# Mutating an antibody Fv against a bacterial metallothionein

The target was a bacterial metallothionein: MQTILKSEITCPACGYKKEENMPTNACQFFYECKDCKIVLKPKEGDCCVYCSYGTVPCPPIQQNKSCC

The starting Fv, with VH and VL each numbered sequentially, was: VH: EVQLVESGGGLVQPGGSLRLSCAASGFTIRNYSMNWVRQAPGKGLEWVGEINVFVYLITTHYAESVKGRFTISRDDSKNSLYLQMNSLKTEDTAVYYCARVDLIEDEPGLFLPTFDPWGQGTTVTVSS VL: DIVMTQTPLSLSVTPGQPASISCKSSQSLLRSNGNTWLNWVLQKPGQSPQRLIYEVSKRFSGVPDRFSGSGSGTDFTLKISRVEAEDVGVYYCMQNLENPTFGQGTKLEIK

This is the structural model for those sequences.
């Protein structure tokens, strides 16, 4: 299974969408919205912002690794 | 308790250099964006620059008045923030504060950046 | 840069009386998510700045409820319903929508 490196993150506060290149070997915990500048943190139970707000989970989670 | 303590201020001639330190305690500096703000004698507050950690690759940004002359860095092993000041001018005379960007949860998972805490300040005097 | 303009620059108040400080920004501080990036900071005599109010009207923990903020868009107000001796100092409005900028400060004194 190929690891997907691009994810479209949607800001839950303002709806702005941005395609990001995710870290290949890390879970990203904080994300600053490129439009409204609010800082995001993963939802309860998620380890990274892409798991919570992106179209594709972070690479470590895709690979069955823990990021927490 | 969360604290910031600046040091390294002093008297320096125009054109000289000085490095300020900001030691953090009660939190891990690696996890927070940090700012430098200065206050010239008898004047108001002026933002100097930031180190932003709420992005994948850490970035720094500077006020136009100091861009190219000042550099912000940190040493995570010493839990400290630094301001390297080169090509100092008399206009750089001020008390220099460091400030942490704290995150206040406005809605679940949505955080507003705010300045808290501020350090006690360190005085830089640039004169011949 | 966003210019922040405060009035008055100095204010002398009898203890127990109200105080009001105005702040205007050169452009709207309202973001598309509904947040308004306007804060108030207090610097007491001989001290470093300290947090007071964020997002126009929200008090930080430990800030007395006699402090209230209001406003929208470009016009903002800080009010102290009953000034006490410990309220003396310089009040700054501040925006952090872009590179942070501060108003000139309003010095509050007891007369």
């Amino acid at each position: 299974m190929q690891t997907i490196l691009k994810s479209e993150i949607t800001c839950p506060a303002c709806g702005y969408k941005k395609e990001e290149n995710m870290p290949t070997n890390a879970c990203q915990f904080f994300y600053e919205c490129k439009d409204c500048k609010i800082v995001l943190k993963p939802k309860e139970g998620d380890c990274c912002v892409y798991c919570s707000y992106g179209t594709v989970p972070c690479p470590p989670i895709q690979q069955n690794k823990s990021c927490c | 308790e969360v604290q910031l303590v600046e040091s390294g201020g002093g008297l320096v001639q125009p054109g000289g250099s000085l490095r300020l330190s900001c030691a953090a305690s009660g939190f891990t500096i690696r996890n927070y964006s940090m700012n430098w703000v200065r206050q010239a004698p008898g004047k108001g507050l002026e933002w100097v620059g930031e180190i932003n950690v709420f992005v994948y690759l850490i970035t720094t940004h500077y006020a136009e008045s100091v861009k190219g002359r000042f550099t912000i860095s940190r040493d995570d092993s010493k839990n400290s923030l630094y301001l390297q000041m080169n090509s100092l001018k008399t206009e750089d005379t001020a008390v220099y504060y460091c400030a942490r960007v704290d995150l206040i949860e406005d809605e679940p998972g949505l955080f507003l950046p705010t300045f808290d805490p501020w350090g006690q300040g360190t005085t830089v005097t640039v004169s011949s | 840069d966003i210019v922040m303009t405060q009035t008055p620059l100095s204010l002398s108040v009898t203890p127990g009386q109200p105080a009001s400080i105005s702040c205007k920004s050169s452009q709207s501080l309202l973001r598309s998510n509904g947040n308004t990036w306007l804060n108030w900071v207090l610097q007491k005599p001989g001290q470093s700045p300290q947090r007071l109010i964020y997002e126009v009207s929200k008090r930080f923990s430990g800030v007395p409820d006699r402090f209230s903020g209001s406003g929208s868009g470009t016009d903002f107000t800080l009010k102290i319903s009953r000034v006490e001796a410990e309220d003396v100092g310089v009040y700054y409005c501040m925006q952090n929508l872009e590179n942070p900028t501060f108003g000139q400060g309003t010095k509050l004194e007891i007369k």

Every verdict on binding here came from a computed assessment of a predicted structure, and nothing was measured.

## Step 1: VH Val55→Ser and VH Leu110→Met

Together, VH Val55→Ser and Leu110→Met left predicted binding about the same. Valine had only brushed the target's Gln28, Glu32 and Lys34, and serine brushed just Gln28. Methionine lay against target Pro12, Ala13 and Ile38, as leucine had, suggesting that either nonpolar side chain could cover this patch. The starting design remained the running best.

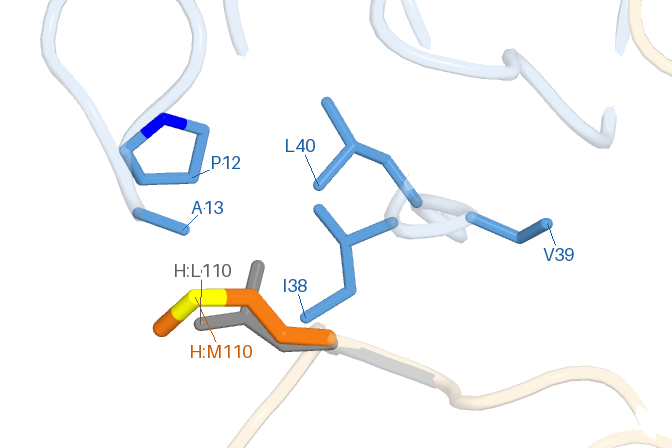
VH Leu110→Met beside target Pro12, Ala13 and Ile38, with the old side chain in gray, the new one in orange and target residues in blue. In every panel, a dashed line is a polar contact in that particular model; the discussion ignores those that don't recur across predictions.

## Step 2: VH Phe111→Tyr and VL Arg31→Lys

Predicted binding hardly moved with VH Phe111→Tyr and VL Arg31→Lys, and neither was kept. Both rings rested on target Val39 and Lys41, and the backbone hydrogen bond to Val39 survived. In VL, lysine copied arginine by bonding to the backbone of target Asp35 and touching Cys36. Each swap preserved the original chemistry, aromatic in one case and positively charged in the other.

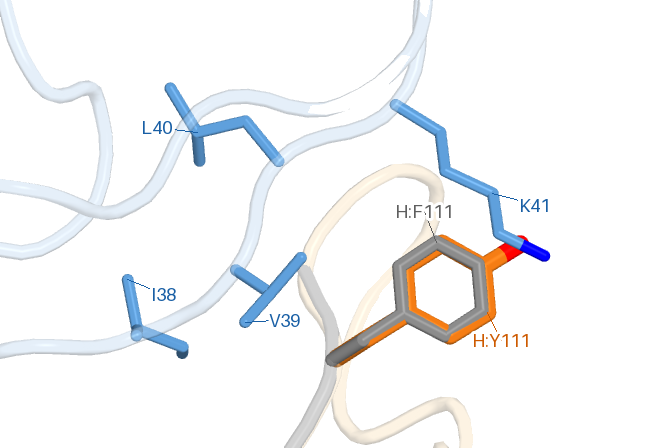
VH Phe111→Tyr with target Val39 and Lys41.

## Step 3: VH Phe54→Tyr

VH Phe54→Tyr made little difference to predicted binding. The ring still met target Phe30 and Val39, but the backbone hydrogen bond with Glu32 disappeared, while VH Tyr56 picked up target Gln28. The loss and gain may have offset each other, and the running best kept phenylalanine.

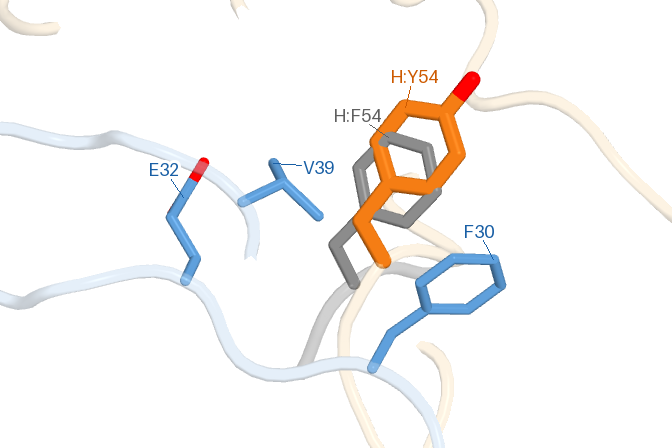
VH Phe54→Tyr near target Phe30, Glu32 and Val39.

## Step 4: VH Gly109→Ala

With VH Gly109→Ala, predicted binding was weaker. Glycine had formed a backbone-to-backbone hydrogen bond with target Lys41. The alanine variant could not be placed reliably on the target, so there were no new contacts to explain the cost of one methyl group. The mutation was dropped.

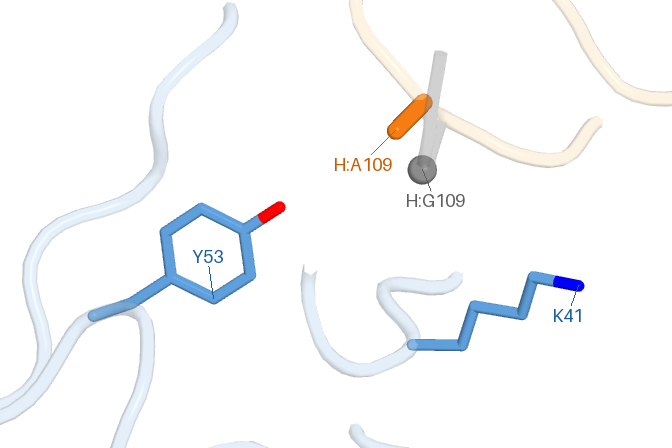
VH Gly109→Ala with target Lys41 and Tyr53.

## Step 5: VL Asn33→Ser

VL Asn33→Ser strengthened predicted binding and gave a new running best. Serine touched the same target residues as asparagine: Ala13, Cys14 and Cys36. The gains appeared among its CDR-L1 neighbours, as VL Asn35 reached target Ile38 and VL Trp37 hydrogen-bonded to the backbone of target Cys36. The smaller side chain may have let the loop settle closer.

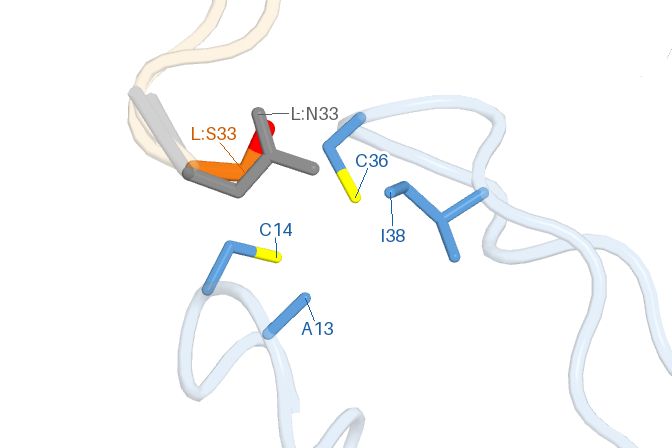
VL Asn33→Ser among target Ala13, Cys14, Cys36 and Ile38.

## Step 6: VL Ser33→Thr

Predicted binding became weaker after VL Ser33→Thr. Threonine retained target Ala13, Cys14 and Cys36, but VL Asn35 lost its contact with target Ile38. The extra methyl group perhaps nudged the loop away, although the residue's own partners were unchanged. Serine stayed.

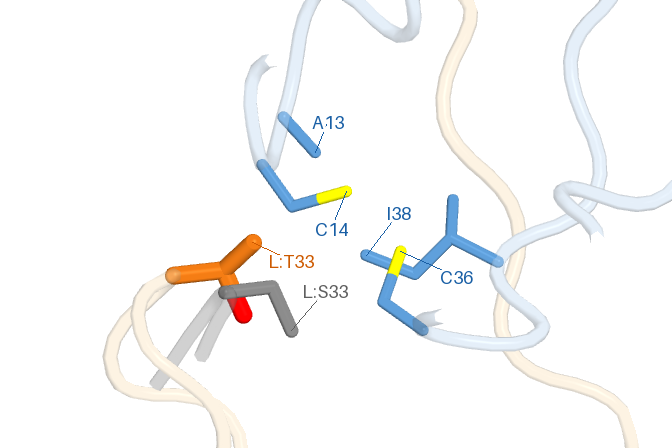
VL Ser33→Thr beside target Ala13, Cys14, Cys36 and Ile38.

## Step 7: VH Asn31→Tyr

VH Asn31→Tyr left predicted binding essentially level and was not carried forward. This CDR-H1 asparagine had only grazed target Phe30, and tyrosine found no lasting partner. The position seemed too peripheral for a larger side chain to matter.

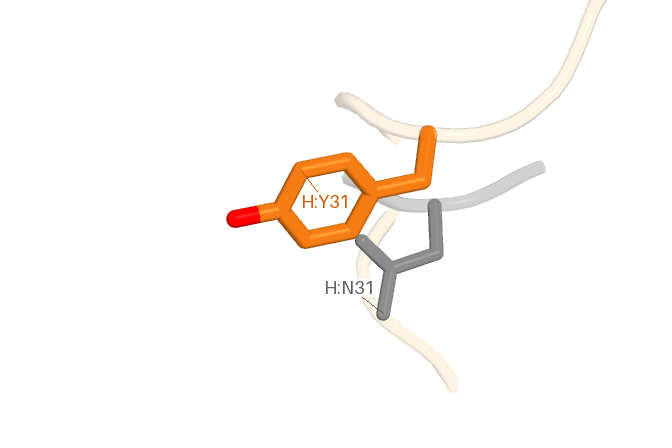
VH Asn31→Tyr, with no target residue near enough to draw.

## Step 8: VH Phe54→Leu

The VH Phe54→Leu variant roughly matched the running best in predicted binding and did not replace it. Leucine covered target Phe30 and Val39 but, like tyrosine earlier, lacked the backbone bond to Glu32. The three residues together suggested that nonpolar bulk was enough here, with or without a ring.

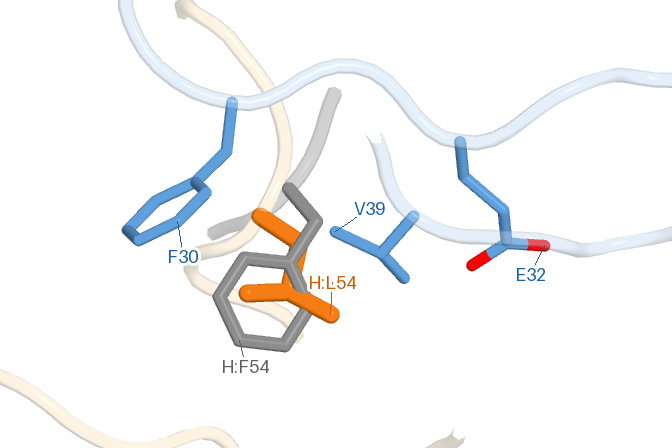
VH Phe54→Leu with target Phe30, Glu32 and Val39.

## Step 9: VH Tyr56→Ala and VH Leu103→Trp

Combining VH Tyr56→Ala with Leu103→Trp made predicted binding far weaker, and both were discarded. Tyrosine had lain against target Met22 and Pro23, and leucine against Phe30 and Val39. The variant had no dependable bound arrangement. Alanine may have stripped one contact patch while tryptophan crowded the other, but their effects could not be separated.

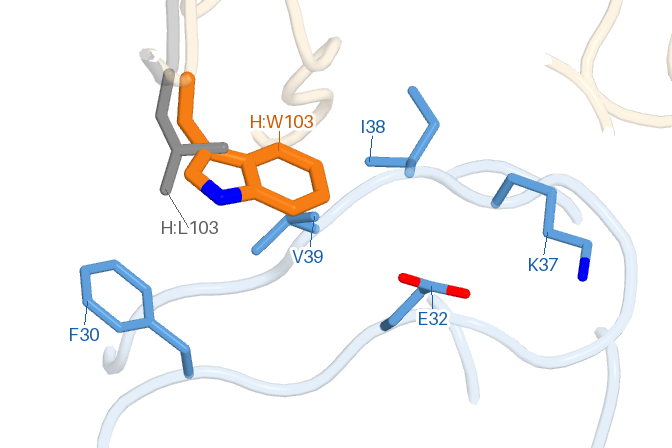
VH Leu103→Trp, overlaid on the earlier design's pose, near target Phe30, Glu32 and Val39.

## Step 10: VH Leu103→Ile

VH Leu103→Ile weakened predicted binding, so leucine stayed. Its contacts with target Phe30 and Val39 gave way to an uncertain placement of the Fv. Isoleucine has the same size but branches nearer the backbone, so this spot may have been sensitive to shape.

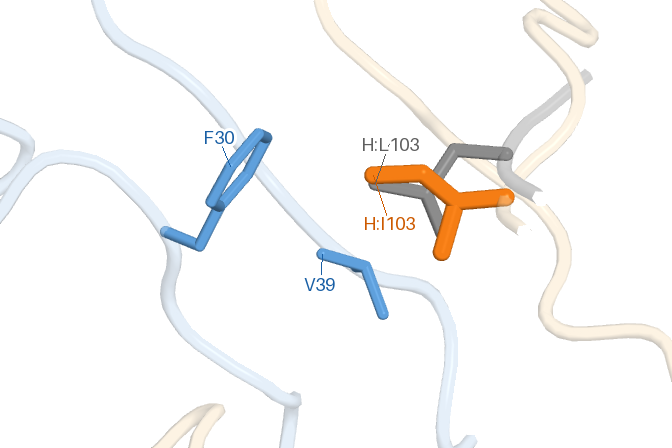
VH Leu103→Ile beside target Phe30 and Val39.

## Step 11: VH Gly109→Asn

Predicted binding was stronger with VH Gly109→Asn, which joined the running best. Asparagine preserved the backbone hydrogen bond with target Lys41 and also rested against that residue. This argued against reading the alanine result as a simple lack of room. A longer, polar side chain may have offered a useful contact that a methyl group could not.

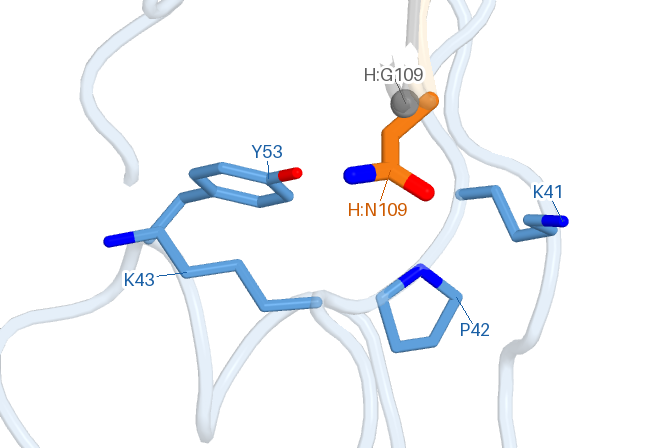
VH Gly109→Asn near target Lys41, Pro42, Lys43 and Tyr53.

## Step 12: VH Tyr56→Arg

VH Tyr56→Arg gave weaker predicted binding and was set aside. Tyrosine had spread across target Asn21, Met22 and Pro23, whereas arginine touched only Asn21 and hydrogen-bonded to its backbone. Aromatic rings often stack well on proline, and the new bond apparently did not repay the lost packing.

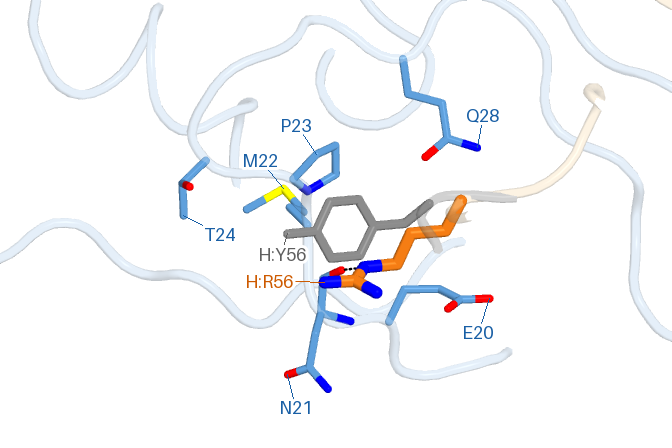
VH Tyr56→Arg with target Asn21, Met22 and Pro23.

## Step 13: VH Pro113→Lys and VL Trp37→Phe

The pairing of VH Pro113→Lys and VL Trp37→Phe strengthened predicted binding, and both were carried forward. Proline had scarcely reached target Lys37, but lysine formed a salt bridge with target Glu32 and leaned on Val39. In VL, phenylalanine kept target Lys37 while giving up Ile38 and the bond to the Cys36 backbone, for which its ring has no donor. Meanwhile, VH Leu112 gained contact with target Ile38. The new charge pair was a plausible cause, though neither mutation was tested alone.

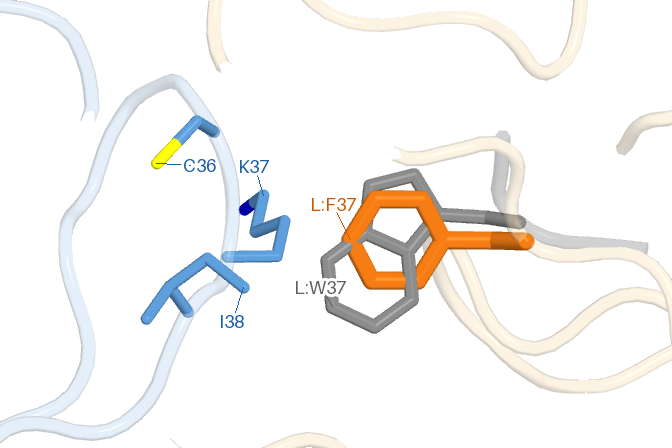
VL Trp37→Phe beside target Cys36, Lys37 and Ile38.

## Step 14: VH Leu57→Pro and VH Glu107→Arg

Stronger predicted binding followed VH Leu57→Pro and Glu107→Arg, making this variant the running best. Neither residue at position 57 held a steady target contact. Glutamate at 107 had none either, and arginine only skimmed target Ala13 and Ile38. VH Phe111 did gain target Phe30, hinting at a shift in loop shape, but the mutated residues' own contacts did not explain the result.

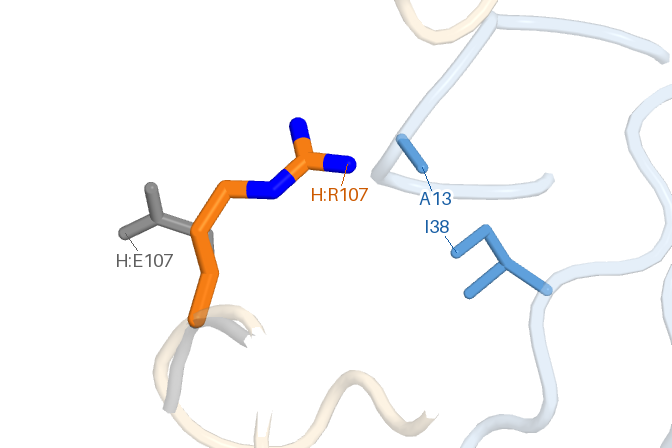
VH Glu107→Arg with target Ala13 and Ile38.

## Step 15: VH Tyr56→Phe and VL Ser33→Val

With VH Tyr56→Phe and VL Ser33→Val, predicted binding was about unchanged, and neither was adopted. Phenylalanine kept target Met22 and Pro23, while valine added target Cys14 to serine's Ala13 and Cys36.

Elsewhere, VH Val53 gained a backbone hydrogen bond to target Gln28, and VH Phe54 gained packing against target Tyr31 and Glu32. In exchange, VH Leu112, VL Arg31 and VL Leu97 lost target Ile38, Cys36 and Lys37, respectively. These shifts may have cancelled out.

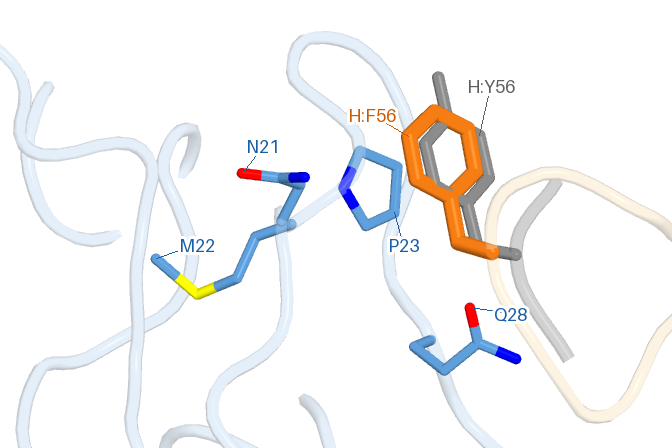
VH Tyr56→Phe near target Met22, Pro23 and Gln28.

## The final design

The best design overall came from step 14: VH: EVQLVESGGGLVQPGGSLRLSCAASGFTIRNYSMNWVRQAPGKGLEWVGEINVFVYPITTHYAESVKGRFTISRDDSKNSLYLQMNSLKTEDTAVYYCARVDLIEDRPNLFLKTFDPWGQGTTVTVSS VL: DIVMTQTPLSLSVTPGQPASISCKSSQSLLRSSGNTFLNWVLQKPGQSPQRLIYEVSKRFSGVPDRFSGSGSGTDFTLKISRVEAEDVGVYYCMQNLENPTFGQGTKLEIK

It carried VH Leu57→Pro, Glu107→Arg, Gly109→Asn and Pro113→Lys, along with VL Asn33→Ser and Trp37→Phe. Its predicted binding was far stronger than that of the start, and its interface was modelled with confidence.

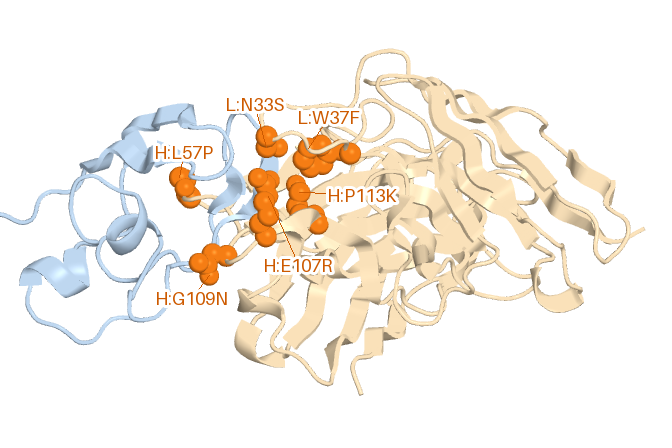
The final complex, with the target in pale blue, the Fv in pale orange and side chains that differ from the start as orange spheres.

## What this target wanted

The predictions favored nonpolar cover for target Phe30 and Val39, supplied by VH Phe54, Leu103 and Phe111, and for target Ile38, supplied by VH Leu110 and Leu112. VH position 54 accepted tyrosine or leucine, whereas 103 did best with leucine. An aromatic ring at VH 56 suited target Met22 and Pro23.

Around this core, the favored design made backbone hydrogen bonds to target Val39 and Lys41, with asparagine the best residue tried at VH 109. Positive side chains at VH 113 and VL 31 paired with target Glu32 and Asp35. Serine was preferred to asparagine or threonine at VL 33, though valine was tolerated alongside another mutation. VH Lys113 with VL Phe37, and VH Pro57 with VH Arg107, were supported only as pairs.

The predictions disfavored alanine at VH 109, isoleucine at VH 103, arginine at VH 56 and, most of all, alanine at VH 56 combined with tryptophan at VH 103.